# Substitutions in a minibinder against a Sorangium DUF309 protein

Target, a DUF309 domain-containing protein from Sorangium: MRSPDPELDAIVQSGLEAYSAGLFFEAHERWEVGWREERHPARKAFLQGLILVAAAMHKLTRMKSPSGAVRLLRKAHARLEGVPEGMGGLKVGLLSDDVLRAASAIERRAREGETERDASVLPRMELAGEGASSAPGGARPGA

Starting binder, 80 residues: DLAAVLARDEDDFDRSDDAGFVIHDYLARRAAQGDPDYRRLLRRFIALNRDIDEEGGDDPELRRRMRRFLRRLRRLVRAQ

The predicted pose of the binder on its target:
């Protein structure tokens, strides 16, 4: 299933590229471009959620502030509540759940010192239909 | 956008979550260029931001220190 706004999808994927590379400031900047011009309330809230996730990860990894990161992740979750599934081409429900998982994991690590697991606290952003839509009509010839 | 961030009224520190993000990136880039003033400012900003995050943003002394820091940064940026 494709988003009815391919420009939104492109903006989301542009920032996701940077986010996946750990370039959280860059991801924030790329998503903010769309957020500034967005007028649809649900799409604006969705982009703000993404922006807050990037800001949280920057606070955690570059500014060494676990409590600041957790606060931003909770704000991101609040922004993602009520956002329609598939917005921006993402599995929004999975993202929203993973944001909460990340916040809890960061809190535990800050309180207890971490276990031997270096499992990423990075909230996962998965494309809806990633396996099915990554090759548009691959089994359907351009005819 | 650093210019827009530095023009904001600092009284709303929580509203400045994105501001801290932009300020840190600027300071880190300038520090990486070898400017010792920006290396010191970067260390101060990280420490001050962490203290504010831990206290929840309501400590008047921490707010005053952030206002002073931002005024100093604004002057350095204008001198560029």
């Amino acid at each position: 299933m494709r988003s009815p706004d391919p420009e939104l999808d492109a903006i989301v994927q542009s920032g996701l590229e940077a986010y996946s590379a750990g370039l959280f400031f860059e991801a924030h900047e790329r998503w903010e471009v769309g957020w500034r011009e967005e007028r649809h309330p649900a799409r604006k809230a969705f982009l703000q959620g993404l922006i807050l996730v990037a800001a949280a990860m920057h606070k955690l990894t570059r500014m060494k502030s676990p409590s600041g990161a957790v606060r931003l992740l909770r704000k991101a979750h609040a922004r993602l509540e009520g956002v329609p599934e598939g917005m921006g081409g993402l599995k929004v429900g999975l993202l929203s759940d993973d944001v909460l998982r990340a916040a809890s994991a960061i809190e535990r690590r800050a309180r207890e010192g971490e276990t031997e697991r270096d499992a990423s606290v990075l909230p996962r952003m998965e494309l809806a239909g990633e396996g099915a839509s990554s090759a548009p009509g691959g089994a359907r010839p351009g005819a | 956008d650093l210019a827009a961030v530095l023009a904001r009224d600092e009284d709303d520190f929580d509203r400045s979550d994105d501001a801290g993000f932009v300020i840190h990136d600027y300071l880190a880039r300038r520090a990486a260029q070898g400017d010792p003033d920006y290396r010191r400012l970067l260390r101060r900003f990280i420490a001050l931001n962490r203290d504010i995050d831990e206290e929840g943003g309501d400590d008047p002394e921490l707010r005053r220190r952030m206002r002073r820091f931002l005024r100093r940064l604004r002057r350095l940026v204008r001198a560029q």

The site was mostly helical. Target F25, H28, A55, H58 and M63 offered packing surfaces, flanked by acidic E29 and E32 and basic K59, R62, R71 and K75. The starting binder set F21 and H24 from helix 3, and F45 and N49 from helix 4, against this face, while its D17 and D53 formed salt bridges.

All structures and binding effects here were computed, not measured. Each variant was built on and compared with the reference, the best design up to that point. Substitutions always refer to the binder.

## Variant 1

F21L+H24N+L48A outperformed the starting design in silico and became the reference. Binder L21 packed on target F25, H28, A55 and H58, as phenylalanine had. N24 kept the hydrogen bond to target H58 and the packing on M63, but gave up R62. Position 48 made no stable contact either way. Smaller side chains may have fitted more easily, though the contacts did not explain the gain.

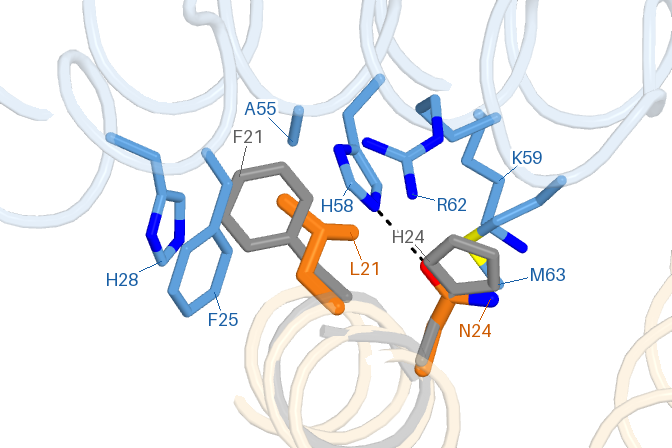
F21L and H24N near target F25, H28, H58 and M63, with old side chains gray, new ones orange and target residues blue. These views use one predicted model apiece and draw its polar contacts as dashes; the text follows the consensus of the predictions, so the two can differ.

## Variant 2

D18S+D25N+D35S brought a large predicted loss, and the binder could no longer be placed reliably. In the reference, binder D18 had hydrogen-bonded to target H28, D25 had packed on target F25, and D35 had lacked steady contacts. Three negative charges went at once, so none could be singled out.

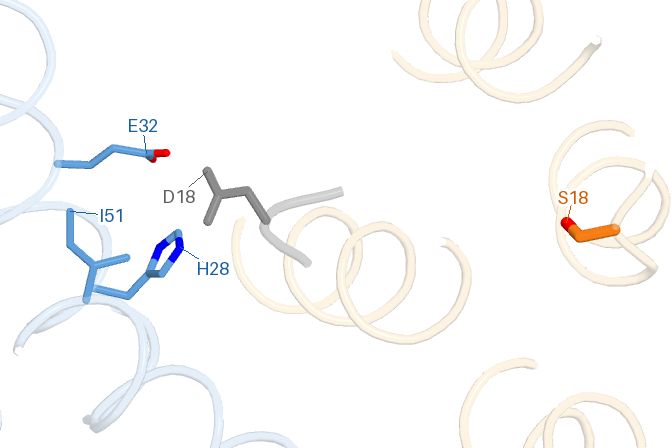
D18S beside target H28 and E32.

## Variant 3

With F13I+F45Y+N49S, the modelled interaction got much weaker. Binder Y45 still packed on target M63. S49 kept the hydrogen bond to target K59 but no longer reached M63, and I13 lost a marginal contact with K75. Poorer coverage of the methionine, or a hydroxyl beside it, may have contributed.

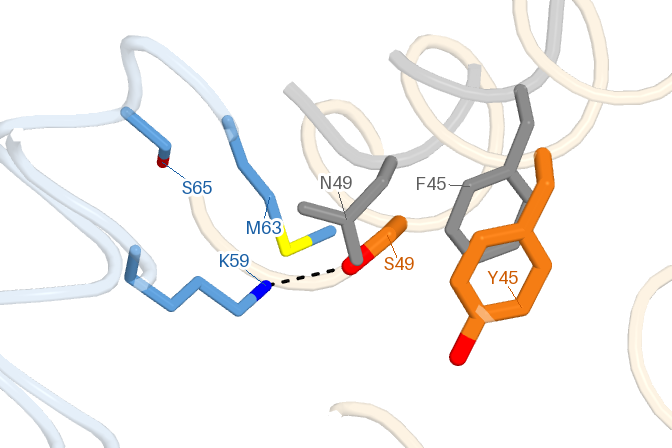
N49S and F45Y near target K59, M63 and S65.

## Variant 4

D14P+D18S+L21F underperformed badly in silico, leaving the binding mode uncertain. Proline removed the carboxylate that had paired with target K75 and could have distorted binder helix 2. The variant also changed the loop residue touching target H28 and restored the bulkier ring at binder position 21.

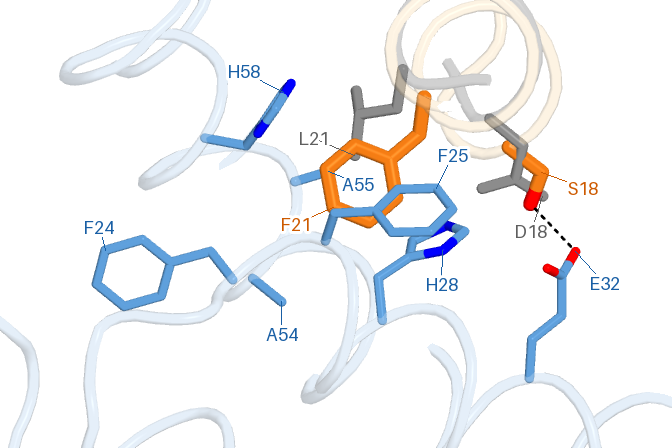
L21F and D18S near target F25, H28, E32 and H58.

## Variant 5

D25P+N49G+R50E gave a large predicted loss and no dependable placement. Binder D25 had touched target F25, N49 had engaged K59 and M63, and R50 had rested on S65. Proline and glycine both tend to destabilize helices, and here one entered each main contact helix.

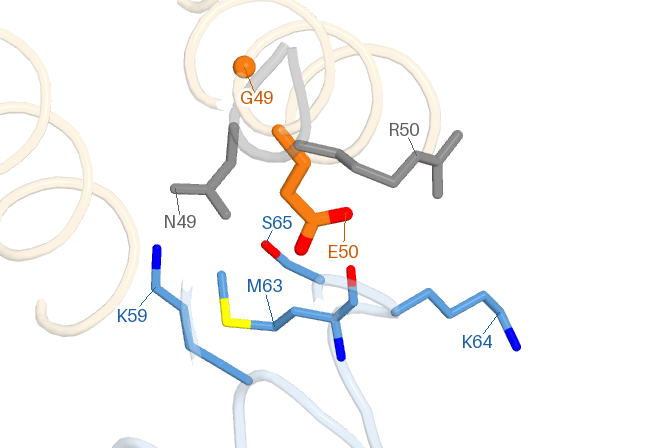
N49G and R50E near target K59, M63 and S65.

## Variant 6

F13E+N24V+D25W made the modelled interaction far weaker, with no convincing complex. Valine lacked the amide with which binder N24 had hydrogen-bonded to target H58. Tryptophan may have crowded target F25, while glutamate replaced a ring that had only grazed K75.

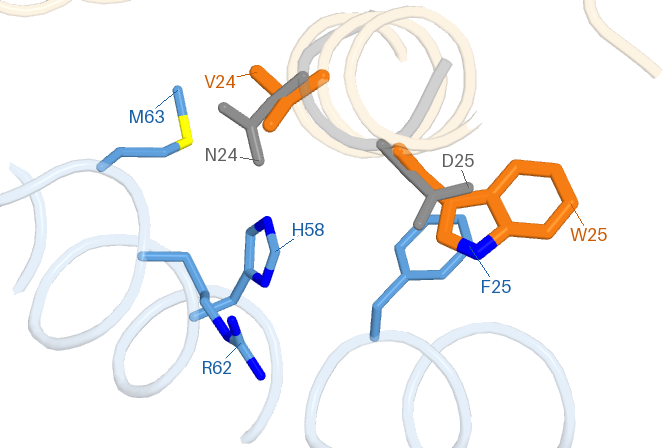
D25W and N24V near target F25, H58 and M63.

## Variant 7

R50E+D53Y+E54N fell far below the reference in silico, and its placement was unresolved. Binder D53 had bridged target K59 and R71 and hydrogen-bonded to S65. Losing that charge was a plausible cause, although its neighbors, which had touched target S65 and S67, changed too.

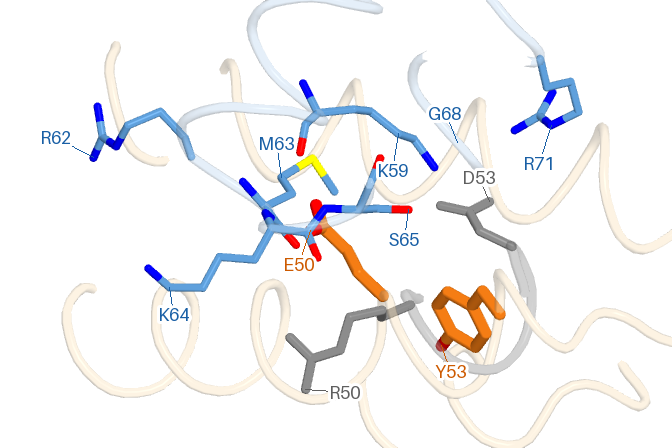
D53Y and R50E near target K59, S65 and R71.

## Variant 8

For D18N+D25S+R50K, the predicted loss was large, and no reliable binding mode emerged. These fairly mild substitutions altered residues that had touched target H28, F25 and S65, respectively. Those contacts offered no clear explanation.

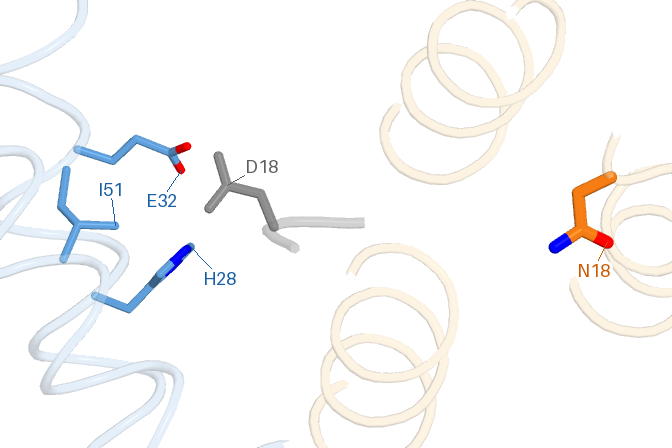
D18N beside target H28 and E32.

## Variant 9

The modelled interaction weakened sharply with D14Y+D25E+F45L, which found no well-defined position on the target. The variant removed the charge paired with target K75, lengthened the acid beside target F25 and replaced the ring on M63. Leucine may have covered that methionine less well.

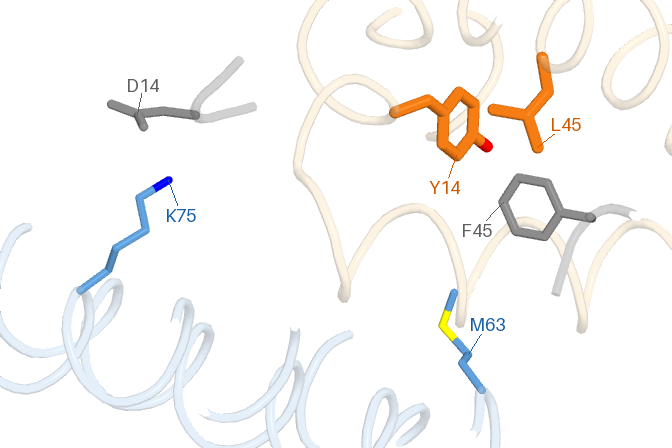
D14Y and F45L with target K75 and M63.

## Variant 10

L21F+A28G+R50E underperformed by a wide margin in silico, without a trustworthy complex. Binder A28 had only brushed target R62, but glycine could have loosened helix 3. L21F and R50E had each appeared in earlier losses, though never alone.

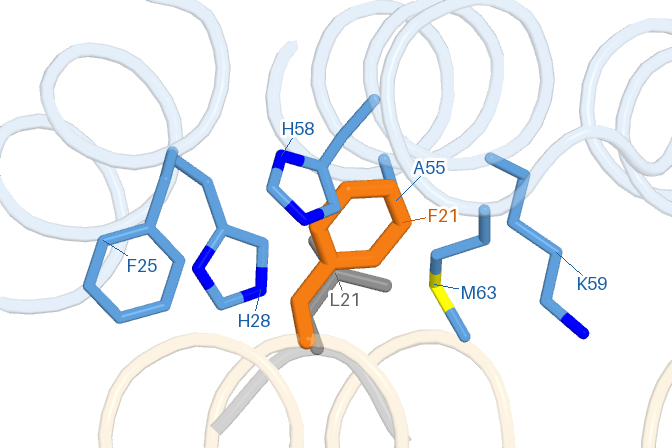
L21F among target F25, H28, A55 and H58.

## Variant 11

L21H+N24M+D53S produced a steep predicted loss and an uncertain placement. Histidine put a polar ring where leucine had packed between target F25 and H58. Methionine removed the amide bonded to H58, and serine removed the charge shared by target K59 and R71. Any of these could have mattered.

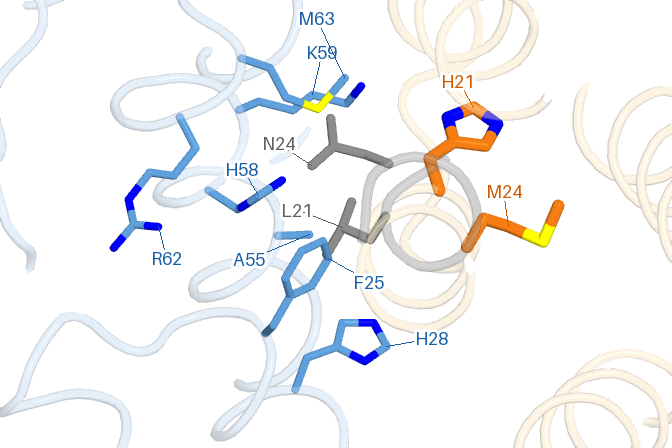
L21H and N24M near target F25, H28, H58 and M63.

## Variant 12

With D18Y+L21I+N24K, the modelled interaction was much weaker and its geometry unreliable. The residues hydrogen-bonded to target H28 and H58 were both replaced. Lysine brought positive charge near target K59 and R62, and β-branched isoleucine may have fitted differently from leucine.

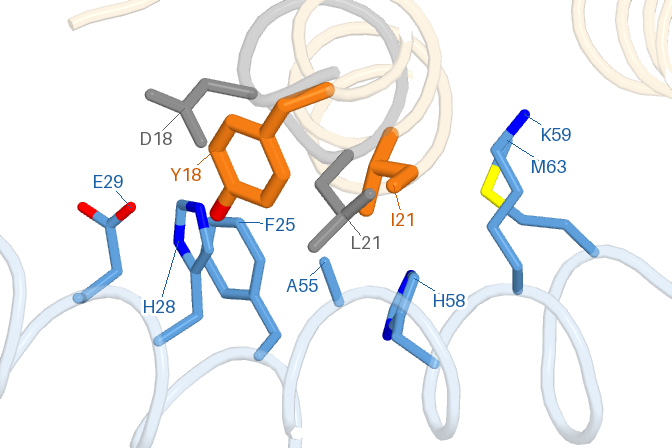
L21I and D18Y near target F25, H28 and H58.

## Variant 13

D14L+D25N+P36R yielded a predicted gain and became the reference. Binder L14 gave up the salt bridge to target K75, N25 still packed on target F25, and R36 made no steady contact. Elsewhere, binder D17 gained packing on K75, I46 reached K64, and L21 exchanged H28 for M63.

The salt bridge from position 14 was thus dispensable here, and D25N, also present in variant 2, was tolerable. Replacing proline may have steadied helix 4, but no substitution was isolated.

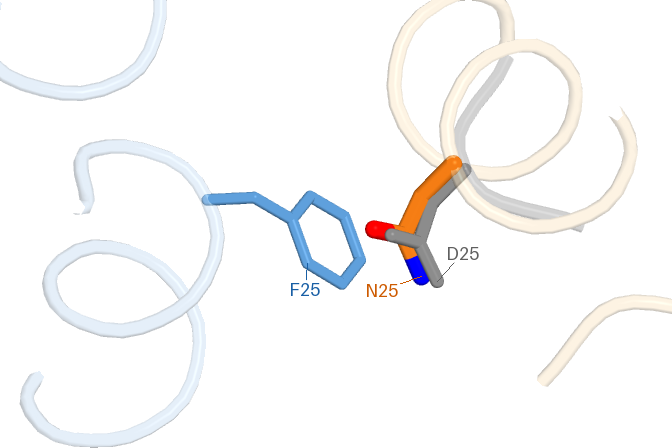
D25N beside target F25.

## Variant 14

R8L+D9S+V22Y strengthened the modelled interaction and was carried forward as the reference. Binder V22 had scarcely reached target F25. Y22 packed on F25, H28 and E29 and hydrogen-bonded to E29 and E32, suiting a patch with both rings and carboxylates. Binder L21 regained H28, and F45 packed on M63 again. Positions 8 and 9 had no stable contacts, making tyrosine the likeliest contributor, though it was not tested alone.

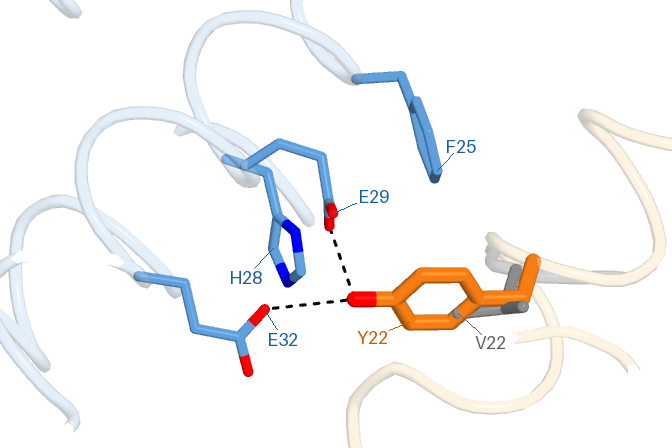
V22Y against target F25, H28, E29 and E32.

## Variant 15

D18S+R43D+R72E performed about as well as the reference in silico and was not kept. Binder S18 retained the hydrogen bond to target H28, losing both the packing there and the like-charge approach to E32, effects that may have cancelled. Neither charge reversal involved a steady target contact.

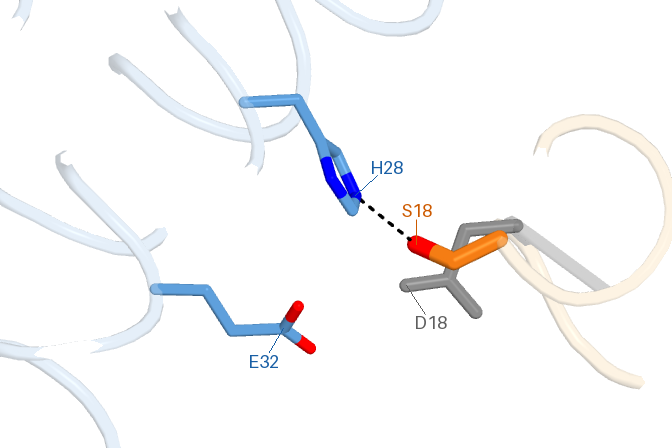
D18S beside target H28 and E32.

## Variant 16

D1G+D18S+G57I caused a large predicted loss, with no credible placement. Binder positions 1 and 57 had made no lasting target contact. Since D18S had just been tolerated on the same reference, suspicion fell on the other two, particularly G57I, because loop glycines often adopt backbone angles that isoleucine resists.

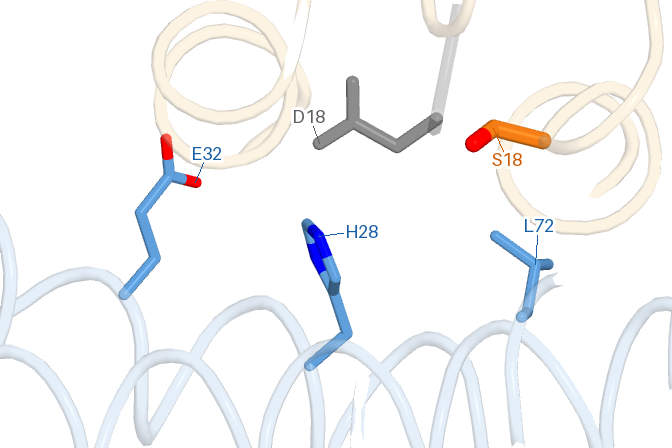
D18S with target H28, E32 and L72.

## Variant 17

D17E+N24V+N25S underperformed severely in silico, and the complex was poorly defined. Binder D17 had packed on target L52, L72 and K75 and formed a salt bridge with K75. Glutamate preserved the charge but may have been too long. Valine again removed the amide facing target H58, and serine shortened the side chain on F25.

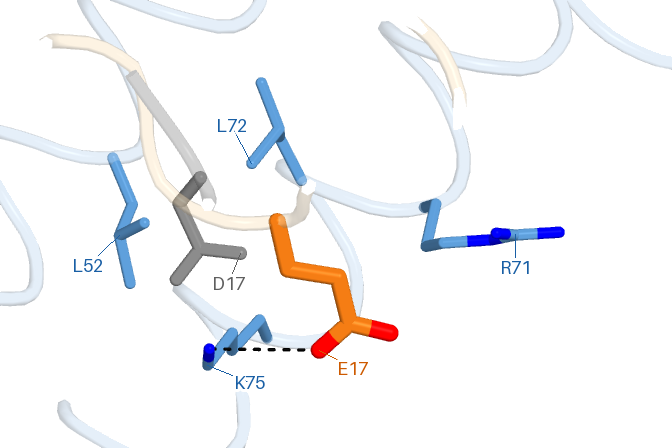
D17E near target L52, L72 and K75.

## Variant 18

A3E+R44E+Q80D left the modelled interaction essentially unchanged, and the reference stood. None of these positions contacted the target steadily, before or after. Binder R50 lost its packing on target S65 at no evident cost.

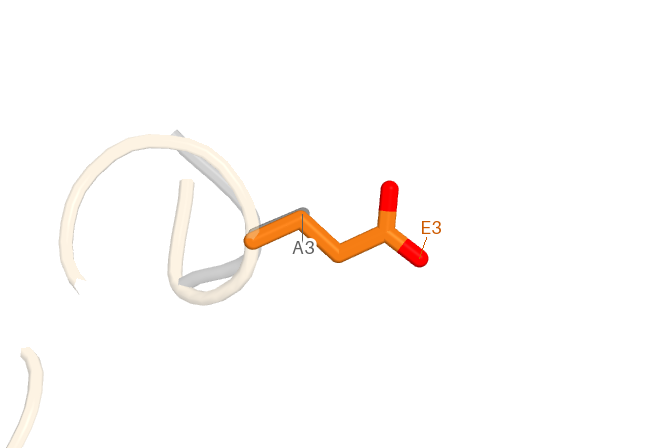
Close-up of A3E, with no target residue near enough to be drawn.

## The final design

Variant 14 was the best overall and far outperformed the starting design in silico, with a confidently modelled interface. It carried R8L+D9S+D14L+F21L+V22Y+H24N+D25N+P36R+L48A.

Final sequence: DLAAVLALSEDDFLRSDDAGLYINNYLARRAAQGDRDYRRLLRRFIAANRDIDEEGGDDPELRRRMRRFLRRLRRLVRAQ

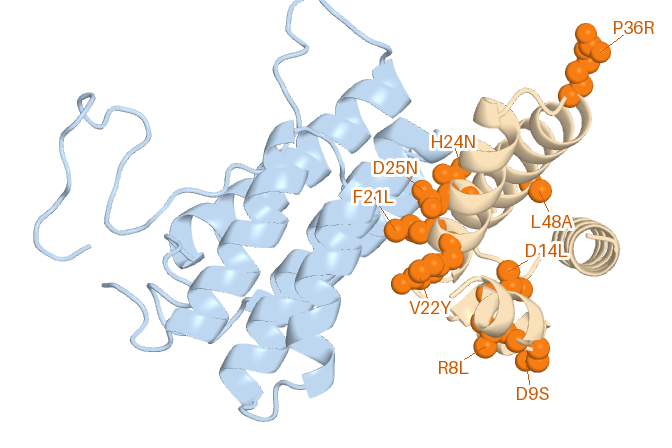
The final complex, with the target pale blue, the binder pale orange and side chains that differ from the start as orange spheres.

## What the predictions favored

The predictions favored a compact hydrophobic center with polar contacts around it. Binder L21 packed among target F25, H28, A55, H58, K59 and M63, while Y22 combined ring packing with hydrogen bonds to E29 and E32. Small amides suited binder positions 24 and 25, facing target H58 and F25. Binder F45, I46 and N49 covered target M63.

At the edges, the favored designs kept binder D17 against target K75 and D53 between K59 and R71, while R50 and E54 met the target's K64–S67 stretch. Binder position 18 accepted aspartate or, in one variant, serine, both bonding to target H28. Added acids were tolerated at several positions outside the interface.

The predictions argued against proline or glycine within the binder's helices, a bulky residue at loop position 57, and replacing L21, N24, F45, N49 or D53. Because substitutions always came in threes, these cautions applied to combinations and remained inferences for any single residue.